# Mutating a nanobody against a Hydrogenophaga tautomerase

Our target is a tautomerase family protein from Hydrogenophaga: MPIIKFHVPDHPADDQALAQMADRIHEVCVGALQAQPDAIQLLIVPSRVLCGQPVYIEVLYREQPHRNAPVMAQLMQVLAAQSQAVFGATPRIRCIAVDQRLLHALH

Our starting nanobody, numbered sequentially along its chain: QVQLQESGGGLVQAGGSLRLSCAASGSISSLGLTTWYRQAPGKQREWVATMLSRGKTYYASSVEGRFTLSRDNAKNTVYLQMNSLKPEDTAVYYCNLIYGGFSYWGQGTQVTVSS

Every structure and every effect here is a computer prediction, with nothing measured in the lab.

## Trial 1: L to T at position 52, Y to F at position 99

The predicted binding outlook for this pair is negative. In the binder's CDR2, L52 rests against D23, H26 and E27 on a target helix, while Y99 in CDR3 meets the target's D15. The variant has no reliable pose, so we keep the start.

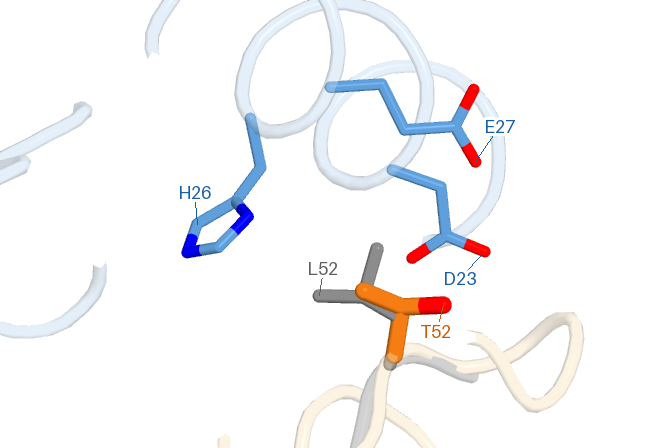
L to T at position 52 near target D23, H26 and E27, with the old side chain gray, the new orange and target residues blue. Dashes in these pictures mark polar contacts in a single prediction; the discussion ignores those that don't recur across predictions.

## Trial 2: L to T at position 52, R to S at 54, G to K at 100

These mutations compromise predicted affinity. Beforehand, the binder's R54 hydrogen-bonds through its backbone to target D23, and G100 grazes target D15 and L18. Afterwards, the placement is uncertain. T52 appears in both setbacks, but never alone.

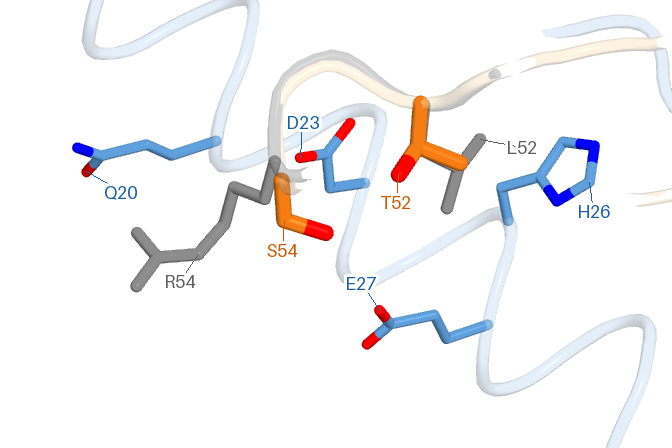
T52 and S54 laid onto the earlier pose, near target D23, H26 and E27.

## Trial 3: S to D at position 53

If we introduce this mutation, we expect looser binding. The binder's S53 hydrogen-bonds to target D23 through both backbone and side chain. The variant cannot be placed confidently, plausibly because two neighboring acids repel.

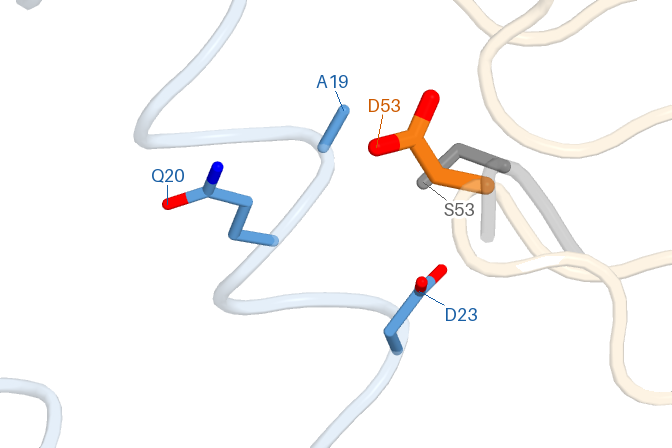
S to D at position 53, near target A19, Q20 and D23.

## Trial 4: L to T at position 52, S to R at 53, S to Q at 103

Following these mutations, predicted binding is reduced. We replace two binder residues touching target D23, plus S103, which has no stable contact. Arginine might seem suited to an acid, but no clear pose emerges.

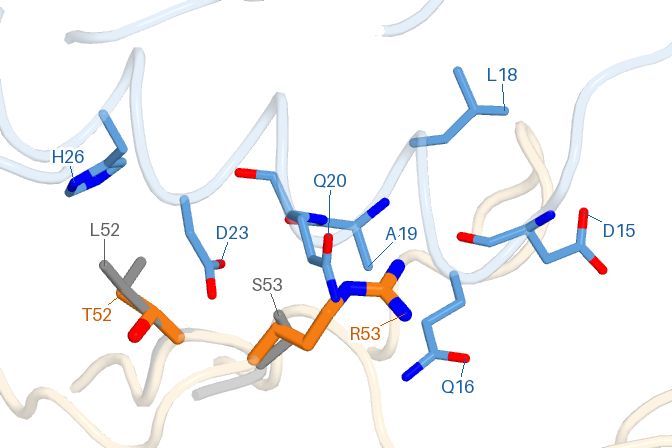
T52 and R53 laid onto the earlier pose, near target A19, D23 and H26.

## Trial 5: R to H at position 54, Y to F at position 99

Here the predicted outlook is positive. The binder's H54 keeps the backbone bond to target D23, packs against D23 and E27, and hydrogen-bonds to E27. F99 meets target D15 as tyrosine did. The new contacts point toward H54, though we cannot separate the mutations. We carry both forward.

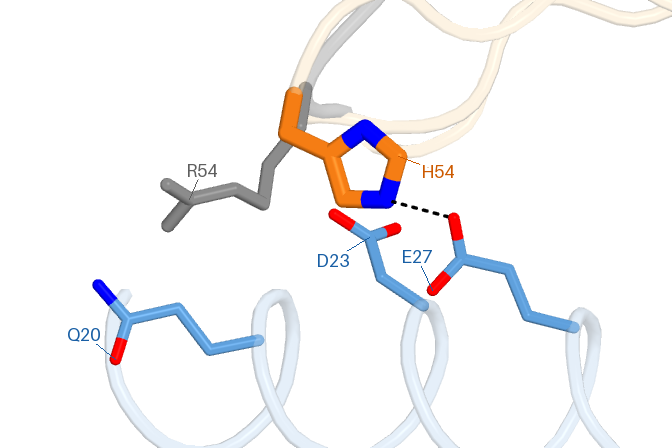
R to H at position 54, near target Q20, D23 and E27.

## Trial 6: G to L at position 101

This mutation severely compromises predicted affinity. The binder's G101 has no lasting target contact, and the leucine variant has no dependable pose, so contacts offer no explanation.

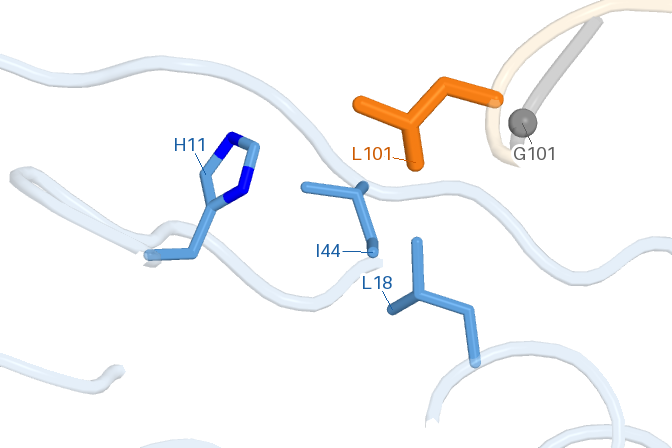
G to L at position 101, near target H11, L18 and I44.

## Trial 7: H to S at position 54, G to K at position 100

If we introduce these two, we expect much looser binding. We remove the binder ring that reaches target E27 and put lysine where glycine brushed target D15. Losing the ring may matter, but the pose becomes too uncertain to tell.

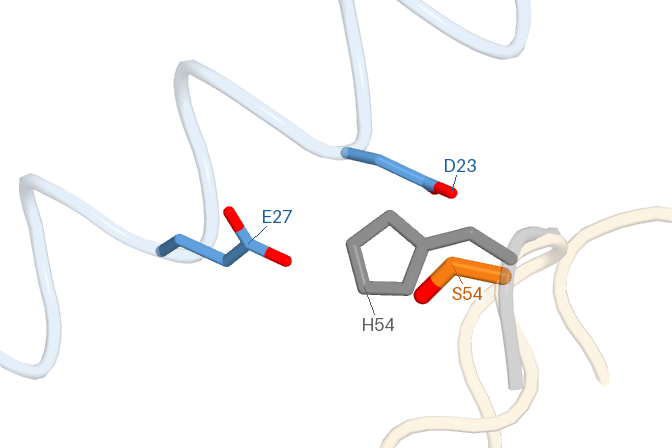
H to S at position 54, near target D23 and E27.

## Trial 8: L to E at position 52, K to R at 56, F to H at 99

Following this trio, predicted binding is sharply reduced. The binder's L52 and K56 both lean on target E27, and F99 on target D15. No convincing pose remains. Glutamate beside the target's D23 and E27 is one suspect.

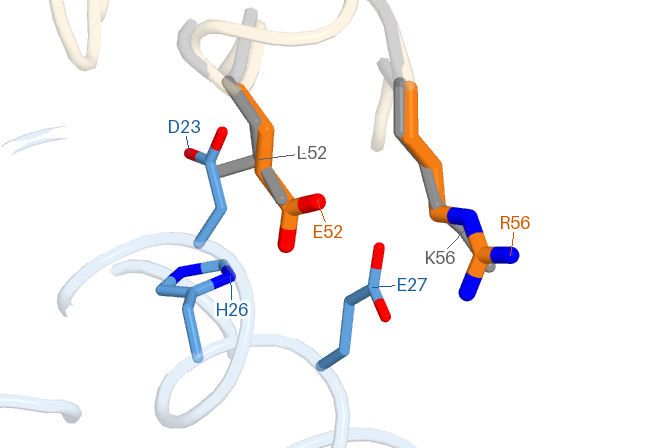
E52 and R56, near target D23, H26 and E27.

## Trial 9: L to Y at position 52

The predicted outlook is strongly negative. We trade the binder leucine lying against target D23, H26 and E27 for a larger ring, and the pose becomes unreliable. Perhaps this version of the interface cannot accommodate it.

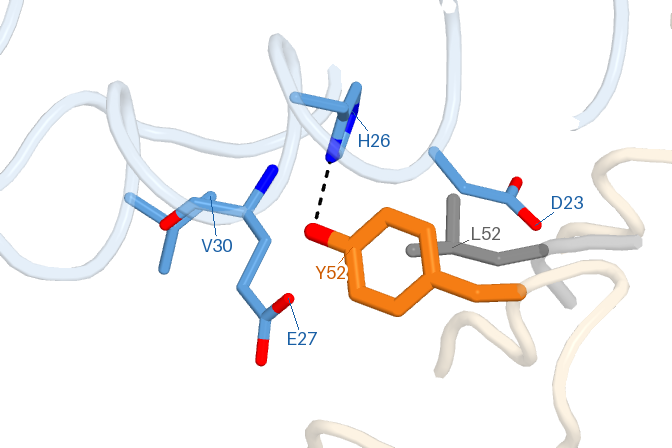
L to Y at position 52, near target D23, H26, E27 and V30.

## Trial 10: L to R at position 33

This mutation boosts predicted affinity. In the binder's CDR1, L33 makes no consistent contact. Arginine packs against target H26 and hydrogen-bonds to it and to the target's A22 backbone. That reach apparently outweighs binder L52 losing target E27, and R33 joins the best design so far.

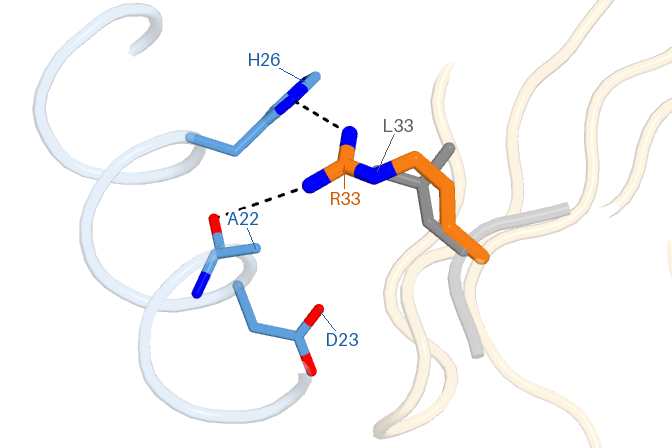
L to R at position 33, near target A22, D23 and H26.

## Trial 11: S to T at position 30, R to S at 33, S to M at 53

If we introduce all three, we expect far looser binding. The binder's S30 only skims target Q16, but we also remove the side chains bonding to target A22, H26 and D23. That may be why no trustworthy pose survives.

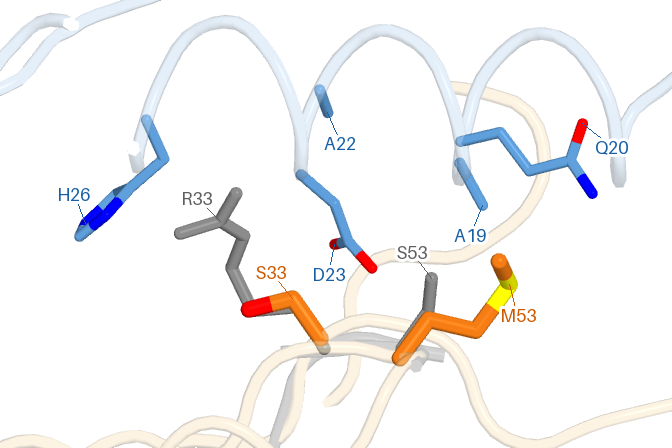
M53 and S33, near target A22, D23 and H26.

## Trial 12: R to Q at position 33, S to T at 53, G to K at 100

Following these mutations, predicted binding is greatly reduced. The binder's Q33 hardly reaches target H26. T53 packs against target A19 but keeps only its backbone bond to D23. K100 gains a salt bridge with target D15, while F99 loses contact there. The bridge seemingly cannot repay the lost bonds.

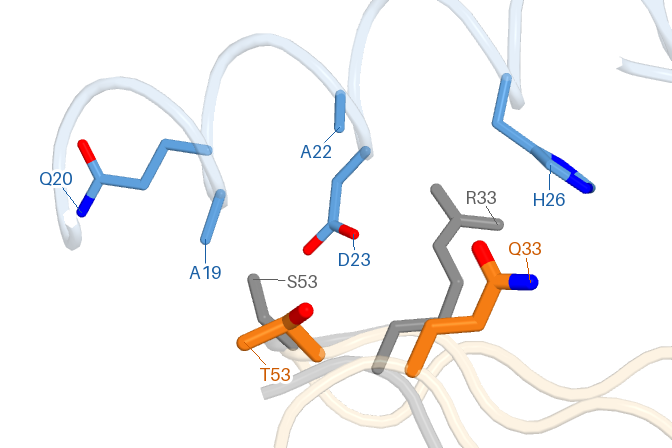
T53 and Q33, near target A19, A22, D23 and H26.

## Trial 13: H to Y at position 54

The predicted outlook is distinctly poor, with a large drop. Yet the binder's Y54 preserves histidine's bonds to target D23 and E27, and adds packing against E27. The contacts do not explain this result.

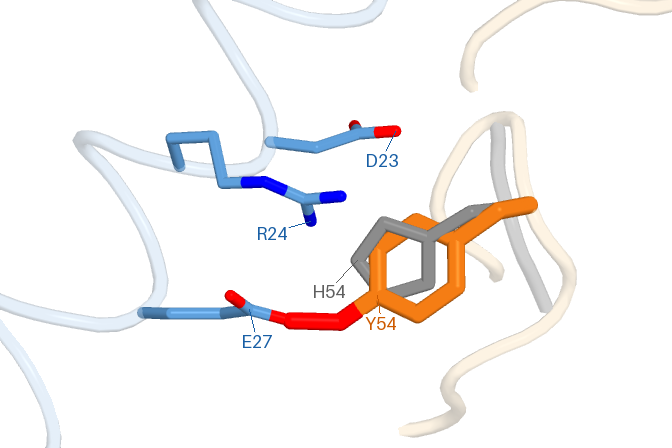
H to Y at position 54, near target D23, R24 and E27.

## Trial 14: L to Y at position 52, H to Y at 54, G to L at 101

Together, these mutations boost predicted affinity. The pose shifts. The binder's Y52 hydrogen-bonds to target H26 and reaches E27. Y54 packs against target R24 and E27, bonding to E27 and the D23 backbone. The previously idle position 101 now lies against target D15, L18 and A19.

Elsewhere in the binder, R33 trades its hydrogen bond to target H26 for a salt bridge with D23, Y58 moves from target H26 to E27, and W47 leaves target D38.

Notice that each mutation fared badly alone, although Y52 and L101 were tried before R33 arrived. They may need one another and the shifted pose. We keep all three.

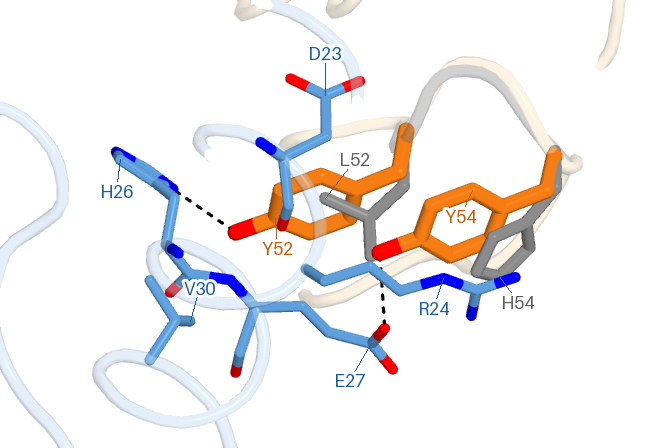
Y52 and Y54 near target D23, R24, H26 and E27, with the old binder laid onto the new pose.

## Trial 15: L to A at position 31, K to N at 56, F to R at 102

If we introduce this set, we expect tighter binding. The binder's K56 only packs against target E27, whereas N56 also hydrogen-bonds to it. Binder positions 31 and 102 make no steady contact before or after. N56 is the visible candidate, but it is not tested alone. All three go forward.

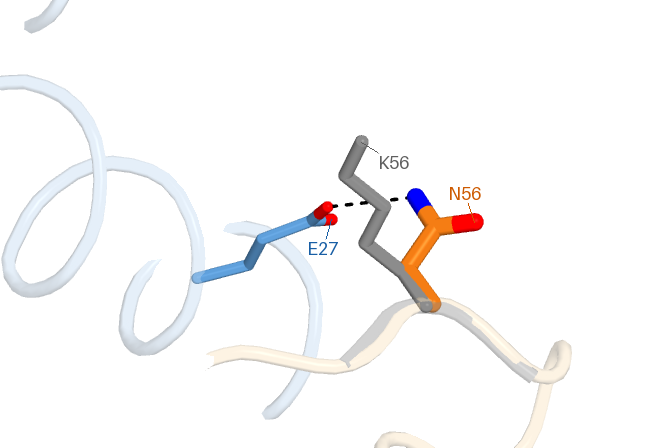
K to N at position 56, beside target E27.

## Trial 16: R to K at position 33

Following this mutation, predicted binding is much reduced. The binder's K33 still touches target D23 but loses the salt bridge and the H26 packing. Binder Y37 gains a bond to target D38, while W47 leaves target V30 and Y52 loses its bond to the H26 backbone. Charge alone seems insufficient; arginine's longer reach and flat tip probably matter.

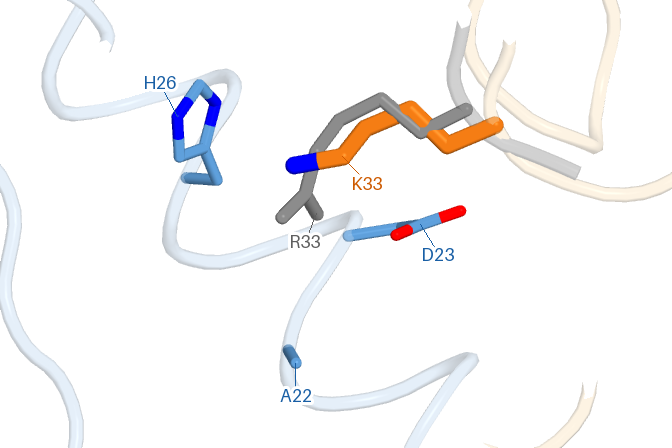
R to K at position 33, near target A22, D23 and H26.

## Trial 17: Y to W at position 52, S to P at 53, Y to W at 54

The predicted outlook is very negative. The pose shifts, and the binder's W52 gains target V30 and a bond to the D23 backbone, but loses the bonds to H26. P53 cannot donate serine's hydrogen bonds to target D23. W54 keeps its bond to target E27 but loses the one to D23. Extra bulk apparently cannot replace this network.

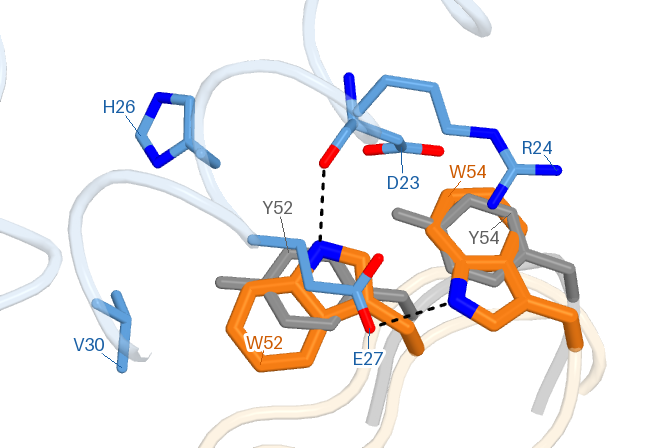
W52 and W54, near target D23, R24, H26, E27 and V30.

## Trial 18: Y to H at position 52

This mutation compromises predicted affinity. The binder's H52 still bonds to target H26, swaps the H26 backbone bond for one to E27's backbone, and reaches V30. But neighboring Y54 loses its bonds to target D23 and E27, suggesting that here Y52 helps position it.

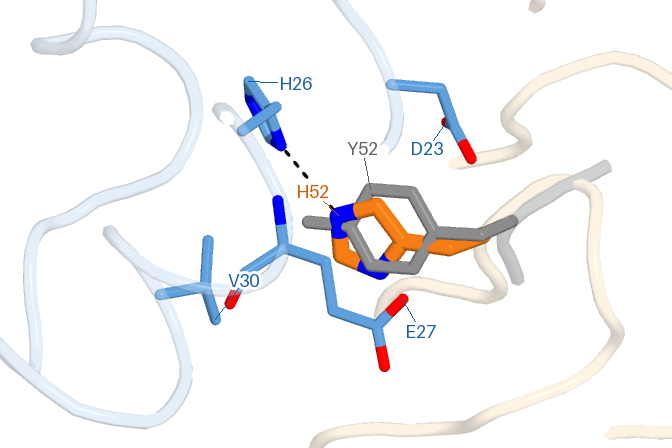
Y to H at position 52, near target D23, H26, E27 and V30.

## Trial 19: S to D at position 53, Y to R at 54, L to N at 101

If we introduce these mutations, we expect looser binding. The binder's D53 and R54 form salt bridges with target R24 and E27, respectively, but each also meets a like charge, D23 and R24. Binder N101 retains only target A19. Repulsion and lost packing plausibly outweigh the bridges.

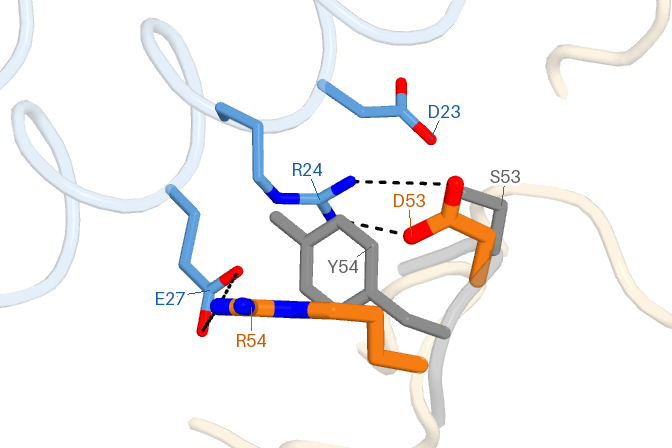
R54 and D53, near target D23, R24 and E27.

## What the predictions favor

The best design overall comes from trial 15 and is predicted to bind far better than the start, with a confidently modelled interface: QVQLQESGGGLVQAGGSLRLSCAASGSISSAGRTTWYRQAPGKQREWVATMYSYGNTYYASSVEGRFTLSRDNAKNTVYLQMNSLKPEDTAVYYCNLIFGLRSYWGQGTQVTVSS

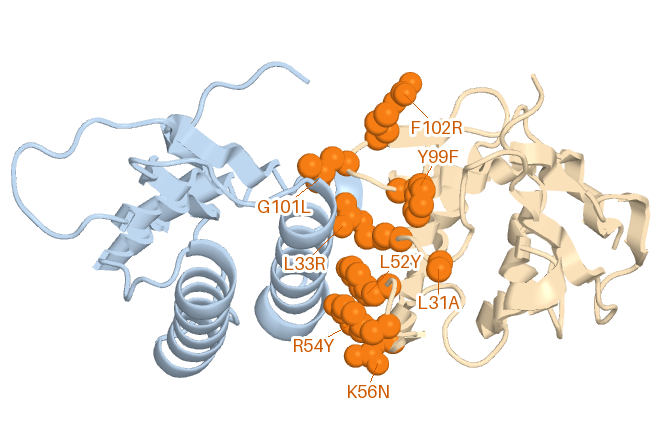
The final complex, with the target pale blue, the binder pale orange and the changed side chains as orange spheres.

The predictions favor a binder built around the target helix carrying D23, R24, H26 and E27. In the binder, they favor arginine at 33 to pair with target D23, and a small serine at 53 to hydrogen-bond to it. Tyrosines at 52 and 54 supply packing and hydrogen bonds together, with N56 and Y58 adding neutral donors for target E27.

At the edges, the binder's L101 covers target D15, L18 and A19. In its framework, W47 rests on target V30 and P37, while Y37 and R45 meet target D38.

The predictions argue against an acid at binder position 53, lysine at 33, and added charges that face both partners and like charges. They also warn us against judging Y52, Y54 and L101 singly, since these are favored only in combination.